Interface review of a minibinder against a Gordonia DUF2505 protein

The starting design is a helical minibinder of 82 residues, set against a largely hydrophobic site on a DUF2505 domain-containing protein from Gordonia. Nothing here is measured: the structures and all effects on binding are computed, and are at best plausible estimates.

Target sequence: MASKMEHAVSYPFSVQRLWEVLSSEQYWRDLLEAINSSHGKLETFAAGDDTVTVTMQQGVPEEKLPSIVTKVRPGDLEIPRRSTFRLAGDQITGEIVATVAGAPAKVNGTLVVAGDPASTTYTADVEVSVPFVGGKIEKAIIDQLVELLDSEREQTVAWEAANR

Starting design: DNFHKQLAKELLKYFKENEGTLSPIAFLLLLIIVILYWFETPIESPRIKREFDDFERELADNDYNYPEIREAMLRFLRKVAQ

Structure prediction before any mutation:
Amino acid sequence: MASKMEHAVSYPFSVQRLWEVLSSEQYWRDLLEAINSSHGKLETFAAGDDTVTVTMQQGVPEEKLPSIVTKVRPGDLEIPRRSTFRLAGDQITGEIVATVAGAPAKVNGTLVVAGDPASTTYTADVEVSVPFVGGKIEKAIIDQLVELLDSEREQTVAWEAANR
Amino acid sequence: DNFHKQLAKELLKYFKENEGTLSPIAFLLLLIIVILYWFETPIESPRIKREFDDFERELADNDYNYPEIREAMLRFLRKVAQ
Repeated sequence: MASKMEHAVSYPFSVQRLWEVLSSEQYWRDLLEAINSSHGKLETFAAGDDTVTVTMQQGVPEEKLPSIVTKVRPGDLEIPRRSTFRLAGDQITGEIVATVAGAPAKVNGTLVVAGDPASTTYTADVEVSVPFVGGKIEKAIIDQLVELLDSEREQTVAWEAANR
Repeated sequence: DNFHKQLAKELLKYFKENEGTLSPIAFLLLLIIVILYWFETPIESPRIKREFDDFERELADNDYNYPEIREAMLRFLRKVAQ
């Protein structure tokens, strides 16, 4: 059974301005460099009139993993992330999916951006399917996701100010 | 049970060497992988079975946050490695 996260952040600018930020490929490159200090990279970016789709890779390179782990599962520890955003009227809706390659962990999230100035409300399910302690790990991951979302908000505010 | 002891010993060395650079998310992902593979190899030692049961019970009985989960796992690994 998955654990649920709810979290909200606010911005000192409009929903329209946030849409302009999310529609910038350079924003995503800069965001990943700022919040993913080791191995984040932008895989794809596609922006249409009212959609933005972004895929990203995070993770730990094989050289930085314990050797006994790489003996049983060779290769990098990869965390693919996909985010899809849609502008509809005065709101943005979005979906975020993240998994861990070769491990039974998944995050399924949604978001709504609304208000003036803009606020984003996140809802997510975190599922870790290992015996006995999966639920405790899910709760710890949620705590870390909240910290990540706050950090992404801080970086987004800084980026918008620097790229007016 | 050589696998479980060797896994514990190598993980303890790894965590010590990476103490200042390993993010909480990376630690939690490694924990998931460790648990996943812990049960892929049969556990024949009653002592090692008991150490995992004690670790599980500690997490179940307490509302731990990340630093406490990290320390509980390290204690568990030290006991297995003995």

The binder's first helix lays Leu7, Glu10, Leu11 and Tyr14 along the target stretch from Lys64 to Ile68. Its second helix presents a run of leucines and isoleucines to target residues that include Pro66, Leu77, Pro104, Val130, Ile137 and Ile141. The third helix and the loop after it meet the target's Phe132, Val133 and Lys136. Each step is compared with the parent sequence, meaning the best design up to that point.

Step 1 is Leu7Ile/Tyr14Phe/Leu28Met, and its predicted effect is strongly negative. In the parent sequence, Leu7 rests on target Ile68 and Leu28 on target Ala140 and Ile141, while Tyr14 covers target Lys64, Leu65 and Pro66 and hydrogen bonds to the Lys64 backbone. Phenylalanine lacks the hydroxyl for such a bond, which may matter, but the variant cannot be placed reliably and no single substitution can be blamed.

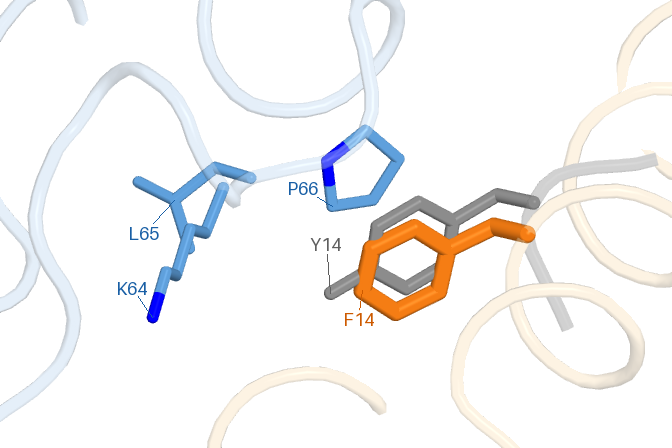
Binder Tyr14Phe beside target Lys64, Leu65 and Pro66, with the old side chain in gray, the new one in orange and target residues in blue. Here and below, any dashes link polar atoms that lie close in one sampled model; the text counts only contacts that most of the models share.

Step 2, Gln6Thr/Tyr14Glu/Leu36Phe, also has a large negative predicted effect. Binder Glu14 touches only target Pro66, giving up Leu65 and the bond to Lys64, and binder Leu11 slips off Pro66. Phe36 keeps the leucine's contact with target Pro104, and position 6 has no stable partner in either form. The likeliest cost is the exchange of a broad ring for a charged group.

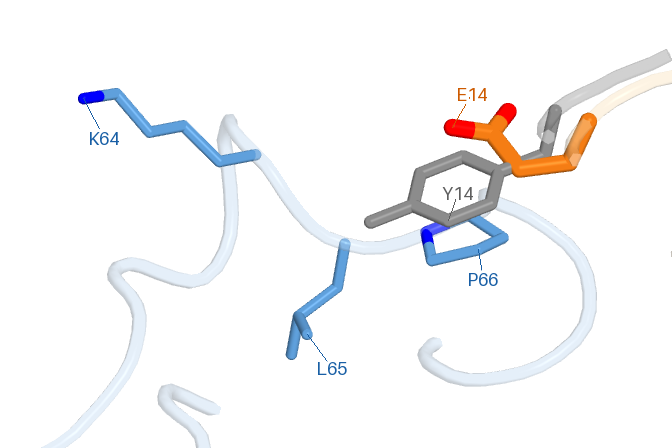
Binder Tyr14Glu with target Lys64, Leu65 and Pro66.

Step 3 makes the single substitution Leu30Ile, with an essentially neutral predicted effect. This second-helix residue stays on target Pro66 and now reaches Leu65 as well. The two side chains are alike in size and hydrophobicity, which probably explains the tolerance. The parent sequence is kept.

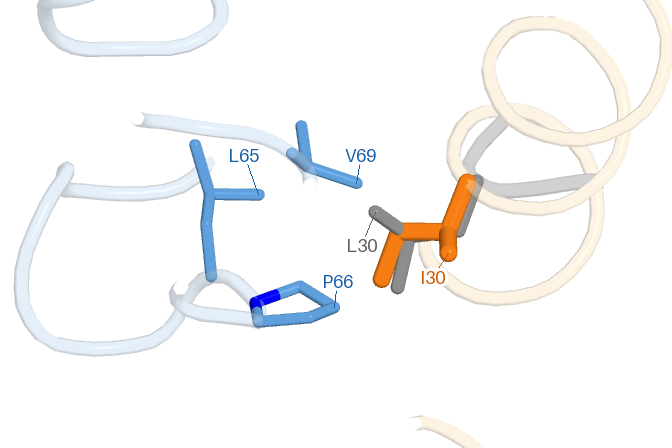
Binder Leu30Ile with target Leu65, Pro66 and Val69.

For step 4, Tyr14Leu/Leu59Glu/Ile69Glu, the predicted effect is sharply negative. No dependable complex emerges, so only the old contacts offer clues. Leucine cannot reproduce the tyrosine's hydrogen bond, and Glu59 puts a charge where the third helix leaned on target Val133. Binder Ile69, in the fourth helix, only grazes the target, so a glutamate there might instead disturb the binder's own fold.

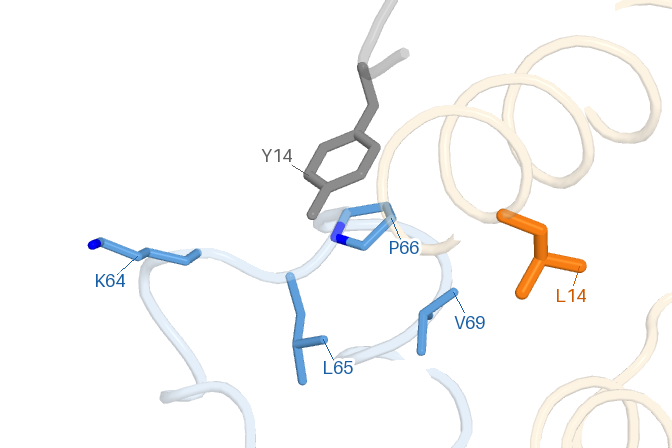
Binder Tyr14Leu, laid onto the parent's pose, with target Lys64, Leu65, Pro66 and Val69.

Step 5 is Ala26Thr, and the predicted effect is positive. The alanine, in the second helix, hardly reaches Val60 on a target strand, whereas threonine settles against it, plausibly filling a small gap with its extra methyl group. Binder Leu30 also picks up target Val69 and binder Ile35 picks up Pro131, although binder Ile33 leaves Leu77. This variant becomes the parent sequence.

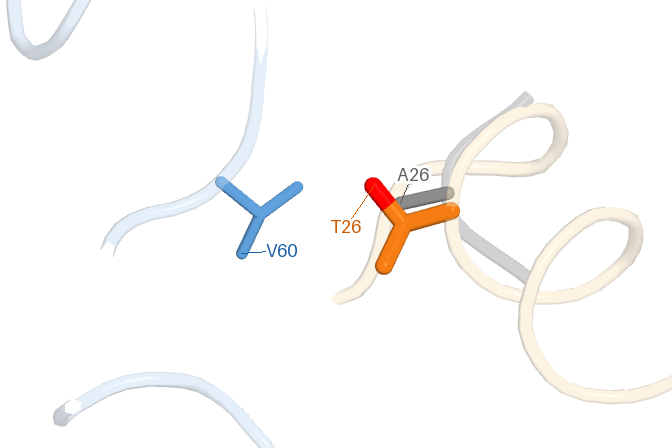
Binder Ala26Thr with target Val60.

Leu28Asp/Leu36Lys/Phe39Ala, step 6, is strongly negative in the prediction. Binder Asp28 forms a hydrogen bond to target Gln144 but abandons the leucine's packing on Ala140 and Ile141. Lys36 still meets target Pro104, and the much smaller Ala39 keeps target Pro131 without Phe132. Together the substitutions strip nonpolar surface from the second helix, and the new bond apparently cannot compensate.

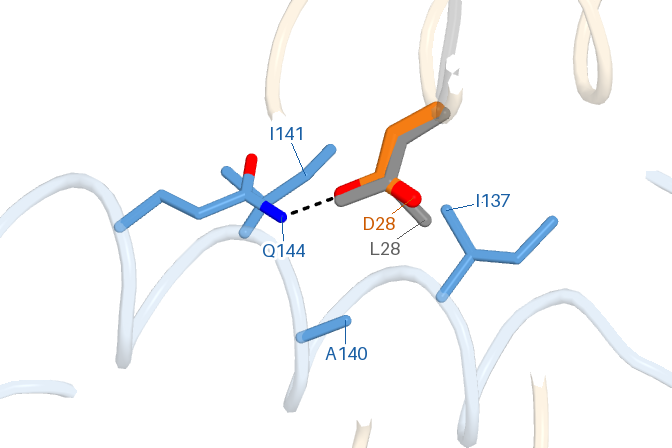
Binder Leu28Asp with target Ile137, Ala140, Ile141 and Gln144.

Step 7 combines Tyr14Phe/Leu30Phe/Leu36Pro, and the predicted effect is again heavily negative. Binder Phe14 retains only target Pro66, Phe30 trades target Val69 for Leu65, and Pro36 shifts from target Pro104 to Val130. Binder Leu11 and Ile32 lose Pro66 and Pro104, respectively. The missing hydroxyl, the bulkier ring at position 30 and a proline that may distort the helix could each contribute.

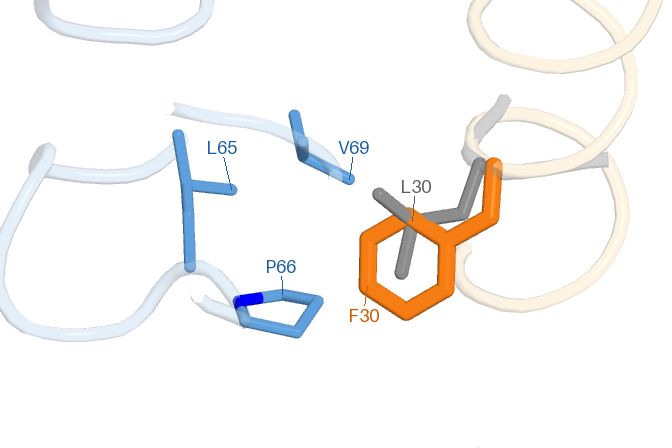
Binder Leu30Phe with target Leu65, Pro66 and Val69.

In step 8, Leu7Tyr/Tyr14Ile/Ile35Lys gives a large negative predicted effect. Binder Ile35 had been lying among target Val130, Pro131 and Val133, a nonpolar setting ill suited to a lysine's charge. The first helix meanwhile gains bulk beside target Ile68 and loses its ring over Pro66. With no trustworthy placement for the variant, these remain candidate explanations.

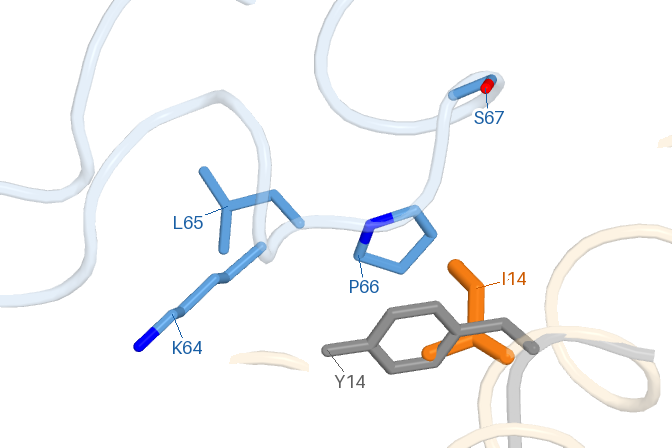
Binder Tyr14Ile, laid onto the parent's pose, with target Lys64, Leu65, Pro66 and Ser67.

Step 9, Leu31Ile, leaves the prediction about where it was. Both side chains reach from the second helix to target Ile137, so the position of the branch seems unimportant. Elsewhere binder Leu59 gains packing on target Lys136, while binder Ile33 and Ile35 lose Val69 and Pro131. The substitution is not carried forward.

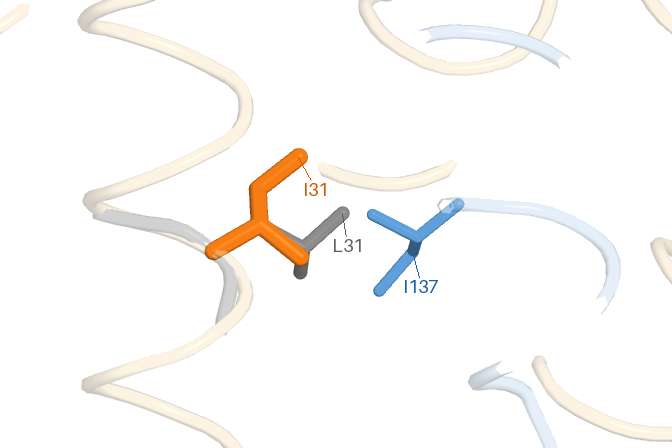
Binder Leu31Ile with target Ile137.

Step 10 is Leu30Tyr alone, and its predicted effect is severely negative. The leucine fits against target Pro66 and Val69, but with tyrosine the binder no longer takes up a well-defined position. Since isoleucine is tolerated here and phenylalanine belongs to a much poorer variant, the space probably suits a medium aliphatic side chain better than a ring.

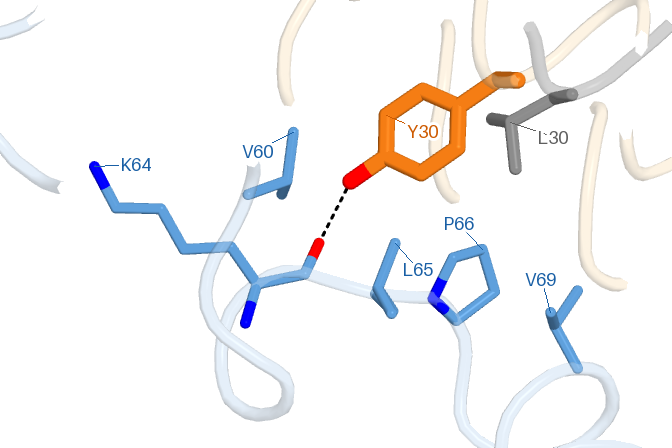
Binder Leu30Tyr with target Val60, Lys64, Leu65, Pro66 and Val69.

With Leu11Arg/Leu31Tyr/Asp63Gln, step 11, the predicted effect is strongly negative. Arginine brings a charge to where binder Leu11 met target Pro66, and tyrosine brings a large ring to where binder Leu31 met target Ile137. Loop residue Asp63 was only brushing target Lys136. The leucine replacements look the more disruptive, though the modelled complex is too uncertain to confirm it.

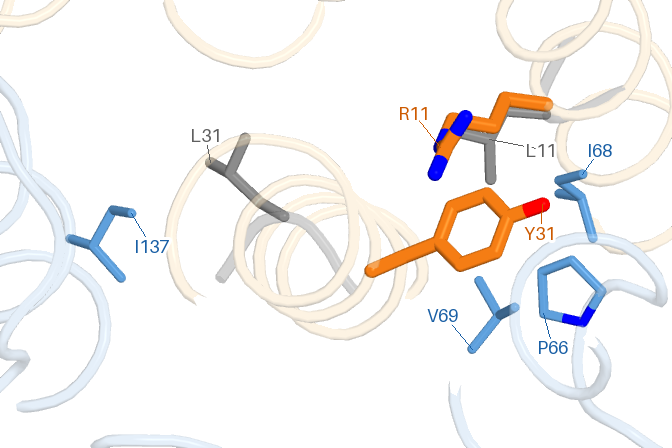
Binder Leu11Arg and Leu31Tyr, laid onto the parent's pose, with target Pro66, Ile68, Val69 and Ile137.

Step 12 introduces Leu7Met/Glu56Arg/Leu59Ile, for a positive predicted effect. Met7 keeps the contact with target Ile68. In the third helix, Arg56 only skims target Phe132 and Val133, where the glutamate had packed, and Ile59 stays on Val133 while exchanging a backbone hydrogen bond to target Lys136 for packing against it. Binder Asp63 now forms a salt bridge with that lysine, and binder Ile32 and Leu36 both reach target Val130, though a few contacts lapse elsewhere. A closer fit around Lys136 and Val130 may explain the gain, but the credit belongs to the set, and all three enter the parent sequence.

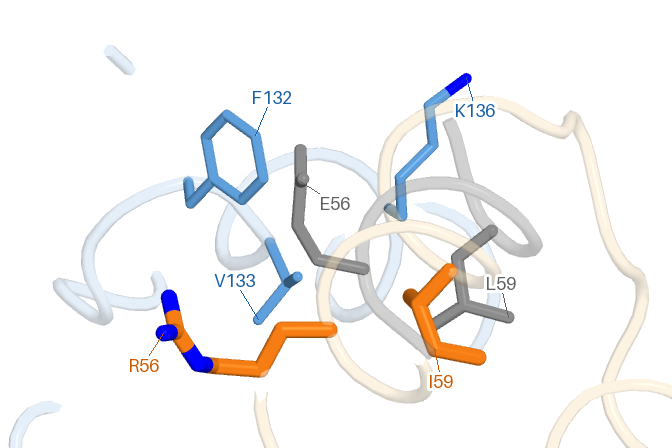
Binder Glu56Arg and Leu59Ile with target Phe132, Val133 and Lys136.

Step 13, Leu36Glu/Arg56Ile/Met73Phe, comes out roughly neutral in the prediction. Binder Glu36 holds target Pro104 but loses Val130, whereas Ile56 gains packing on target Phe132 and Val133. Position 73, in the fourth helix, has no lasting target contact before or after. A loss and a gain may be cancelling, or neither may matter much. The parent sequence stays as it is.

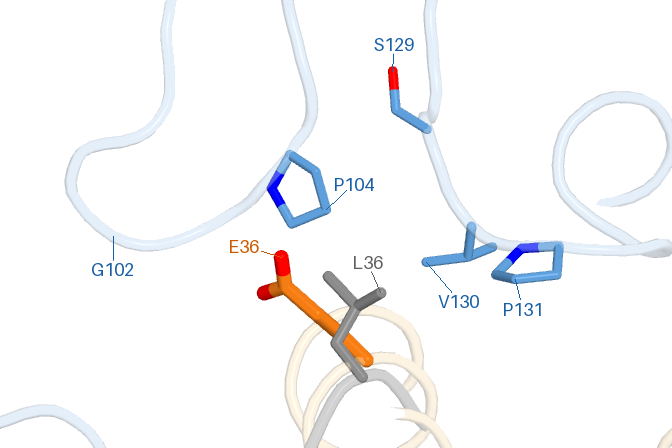
Binder Leu36Glu with target Gly102, Pro104, Ser129, Val130 and Pro131.

For step 14, Asn2Ser/Leu30Ile/Phe39Ile, the predicted effect is positive. Position 2 makes no consistent contact, Ile30 keeps target Pro66 but lets go of Val69, and Ile39 sits on target Pro131 as the phenylalanine did. Binder Arg56 now rests on target Val133. These small shifts do not explain the improvement, and Leu30Ile alone was neutral in an earlier background. All three substitutions are carried forward.

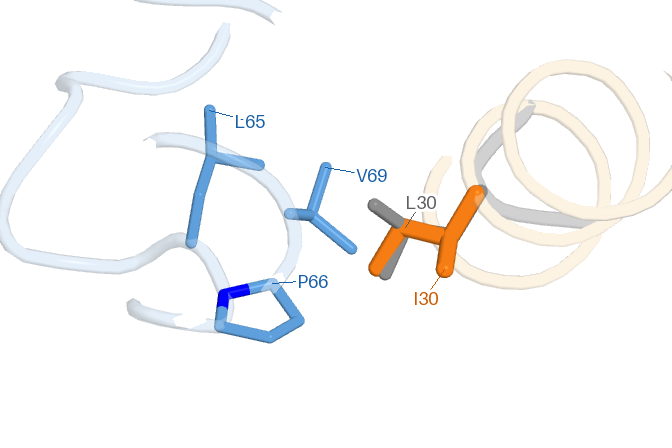
Binder Leu30Ile beside target Leu65, Pro66 and Val69.

Step 15 is Tyr14Ala/Leu29Glu/Ala60Leu, and the predicted effect is negative by a wide margin. Ala14 touches target Pro66 but loses Leu65 and the bond to Lys64. Glu29, in the second helix, lies among target Leu77, Ile79 and Val100, where burying a carboxylate in place of leucine is likely to be costly. In the third helix, Leu60 makes only glancing contact with target Phe132, against which the smaller alanine had packed.

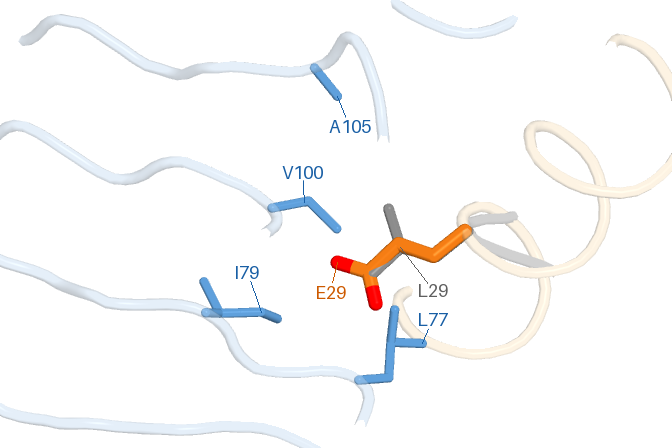
Binder Leu29Glu with target Leu77, Ile79, Val100 and Ala105.

Glu10Gln/Tyr14Ile/Arg56Val, step 16, has a strongly negative predicted effect. Binder Gln10 gains hydrogen bonds to target Ser67 and the Ile68 backbone, and position 56 moves from target Val133 to Phe132. Ile14, however, keeps only target Pro66, while binder Gln6 and Leu11 come away from Ile68 and binder Ile30 from Pro66. The added polar bonds seem unable to make up for the tyrosine and the packing around it.

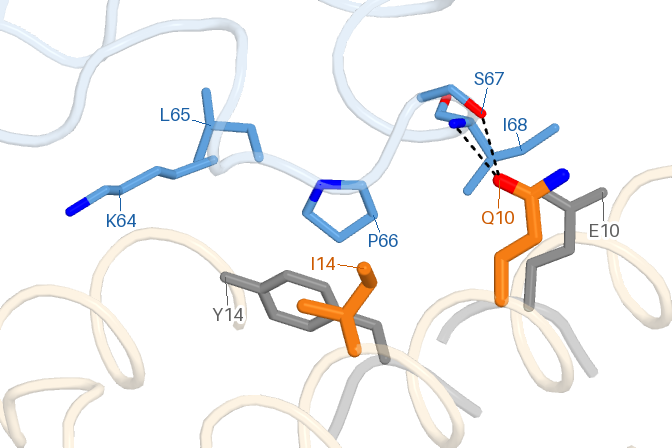
Binder Glu10Gln and Tyr14Ile with target Lys64, Leu65, Pro66, Ser67 and Ile68.

The best design overall is that of step 14, which differs from the start by Asn2Ser/Leu7Met/Ala26Thr/Leu30Ile/Phe39Ile/Glu56Arg/Leu59Ile. It is predicted to be far better than the starting design, and its interface is modelled with confidence.

Final design: DSFHKQMAKELLKYFKENEGTLSPITFLLILIIVILYWIETPIESPRIKREFDDFRREIADNDYNYPEIREAMLRFLRKVAQ

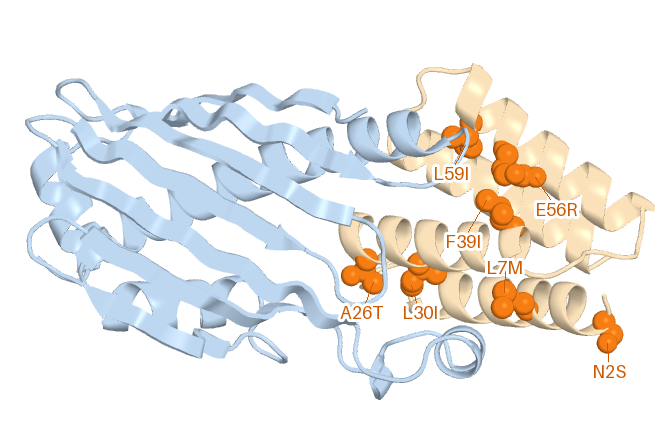
The whole final complex, with the target in pale blue, the binder in pale orange and the side chains that differ from the start as orange spheres.

Against this target, the predictions favor a first helix with tyrosine at position 14, its ring on target Leu65 and Pro66 and a hydrogen bond to the Lys64 backbone. Every variant lacking it fares far worse, although it is never replaced on its own. Nonpolar residues at binder positions 7 and 11 complete the cover over target Pro66 and Ile68.

In the second helix they favor aliphatic side chains: Leu28 on target Ala140 and Ile141, Leu29 on target Leu77 and Val100, leucine or isoleucine at 30 and 31, and Ile32 and Ile35 around target Val130. Threonine at 26, reaching target Val60, is the one gain traced to a single substitution. Isoleucine serves at 39, and positions 36 and 56 appear to allow some variety. Around target Val133 and Lys136, the favored arrangement is a hydrophobic residue at binder position 59 with a salt bridge from Asp63.

The predictions argue against tyrosine at position 30 and, less directly, against rings at 30 or 31 in general, proline in the second helix, and charges at 11, 28, 29, 35 or 59. They favor keeping the nonpolar packing intact over trading it for new hydrogen bonds.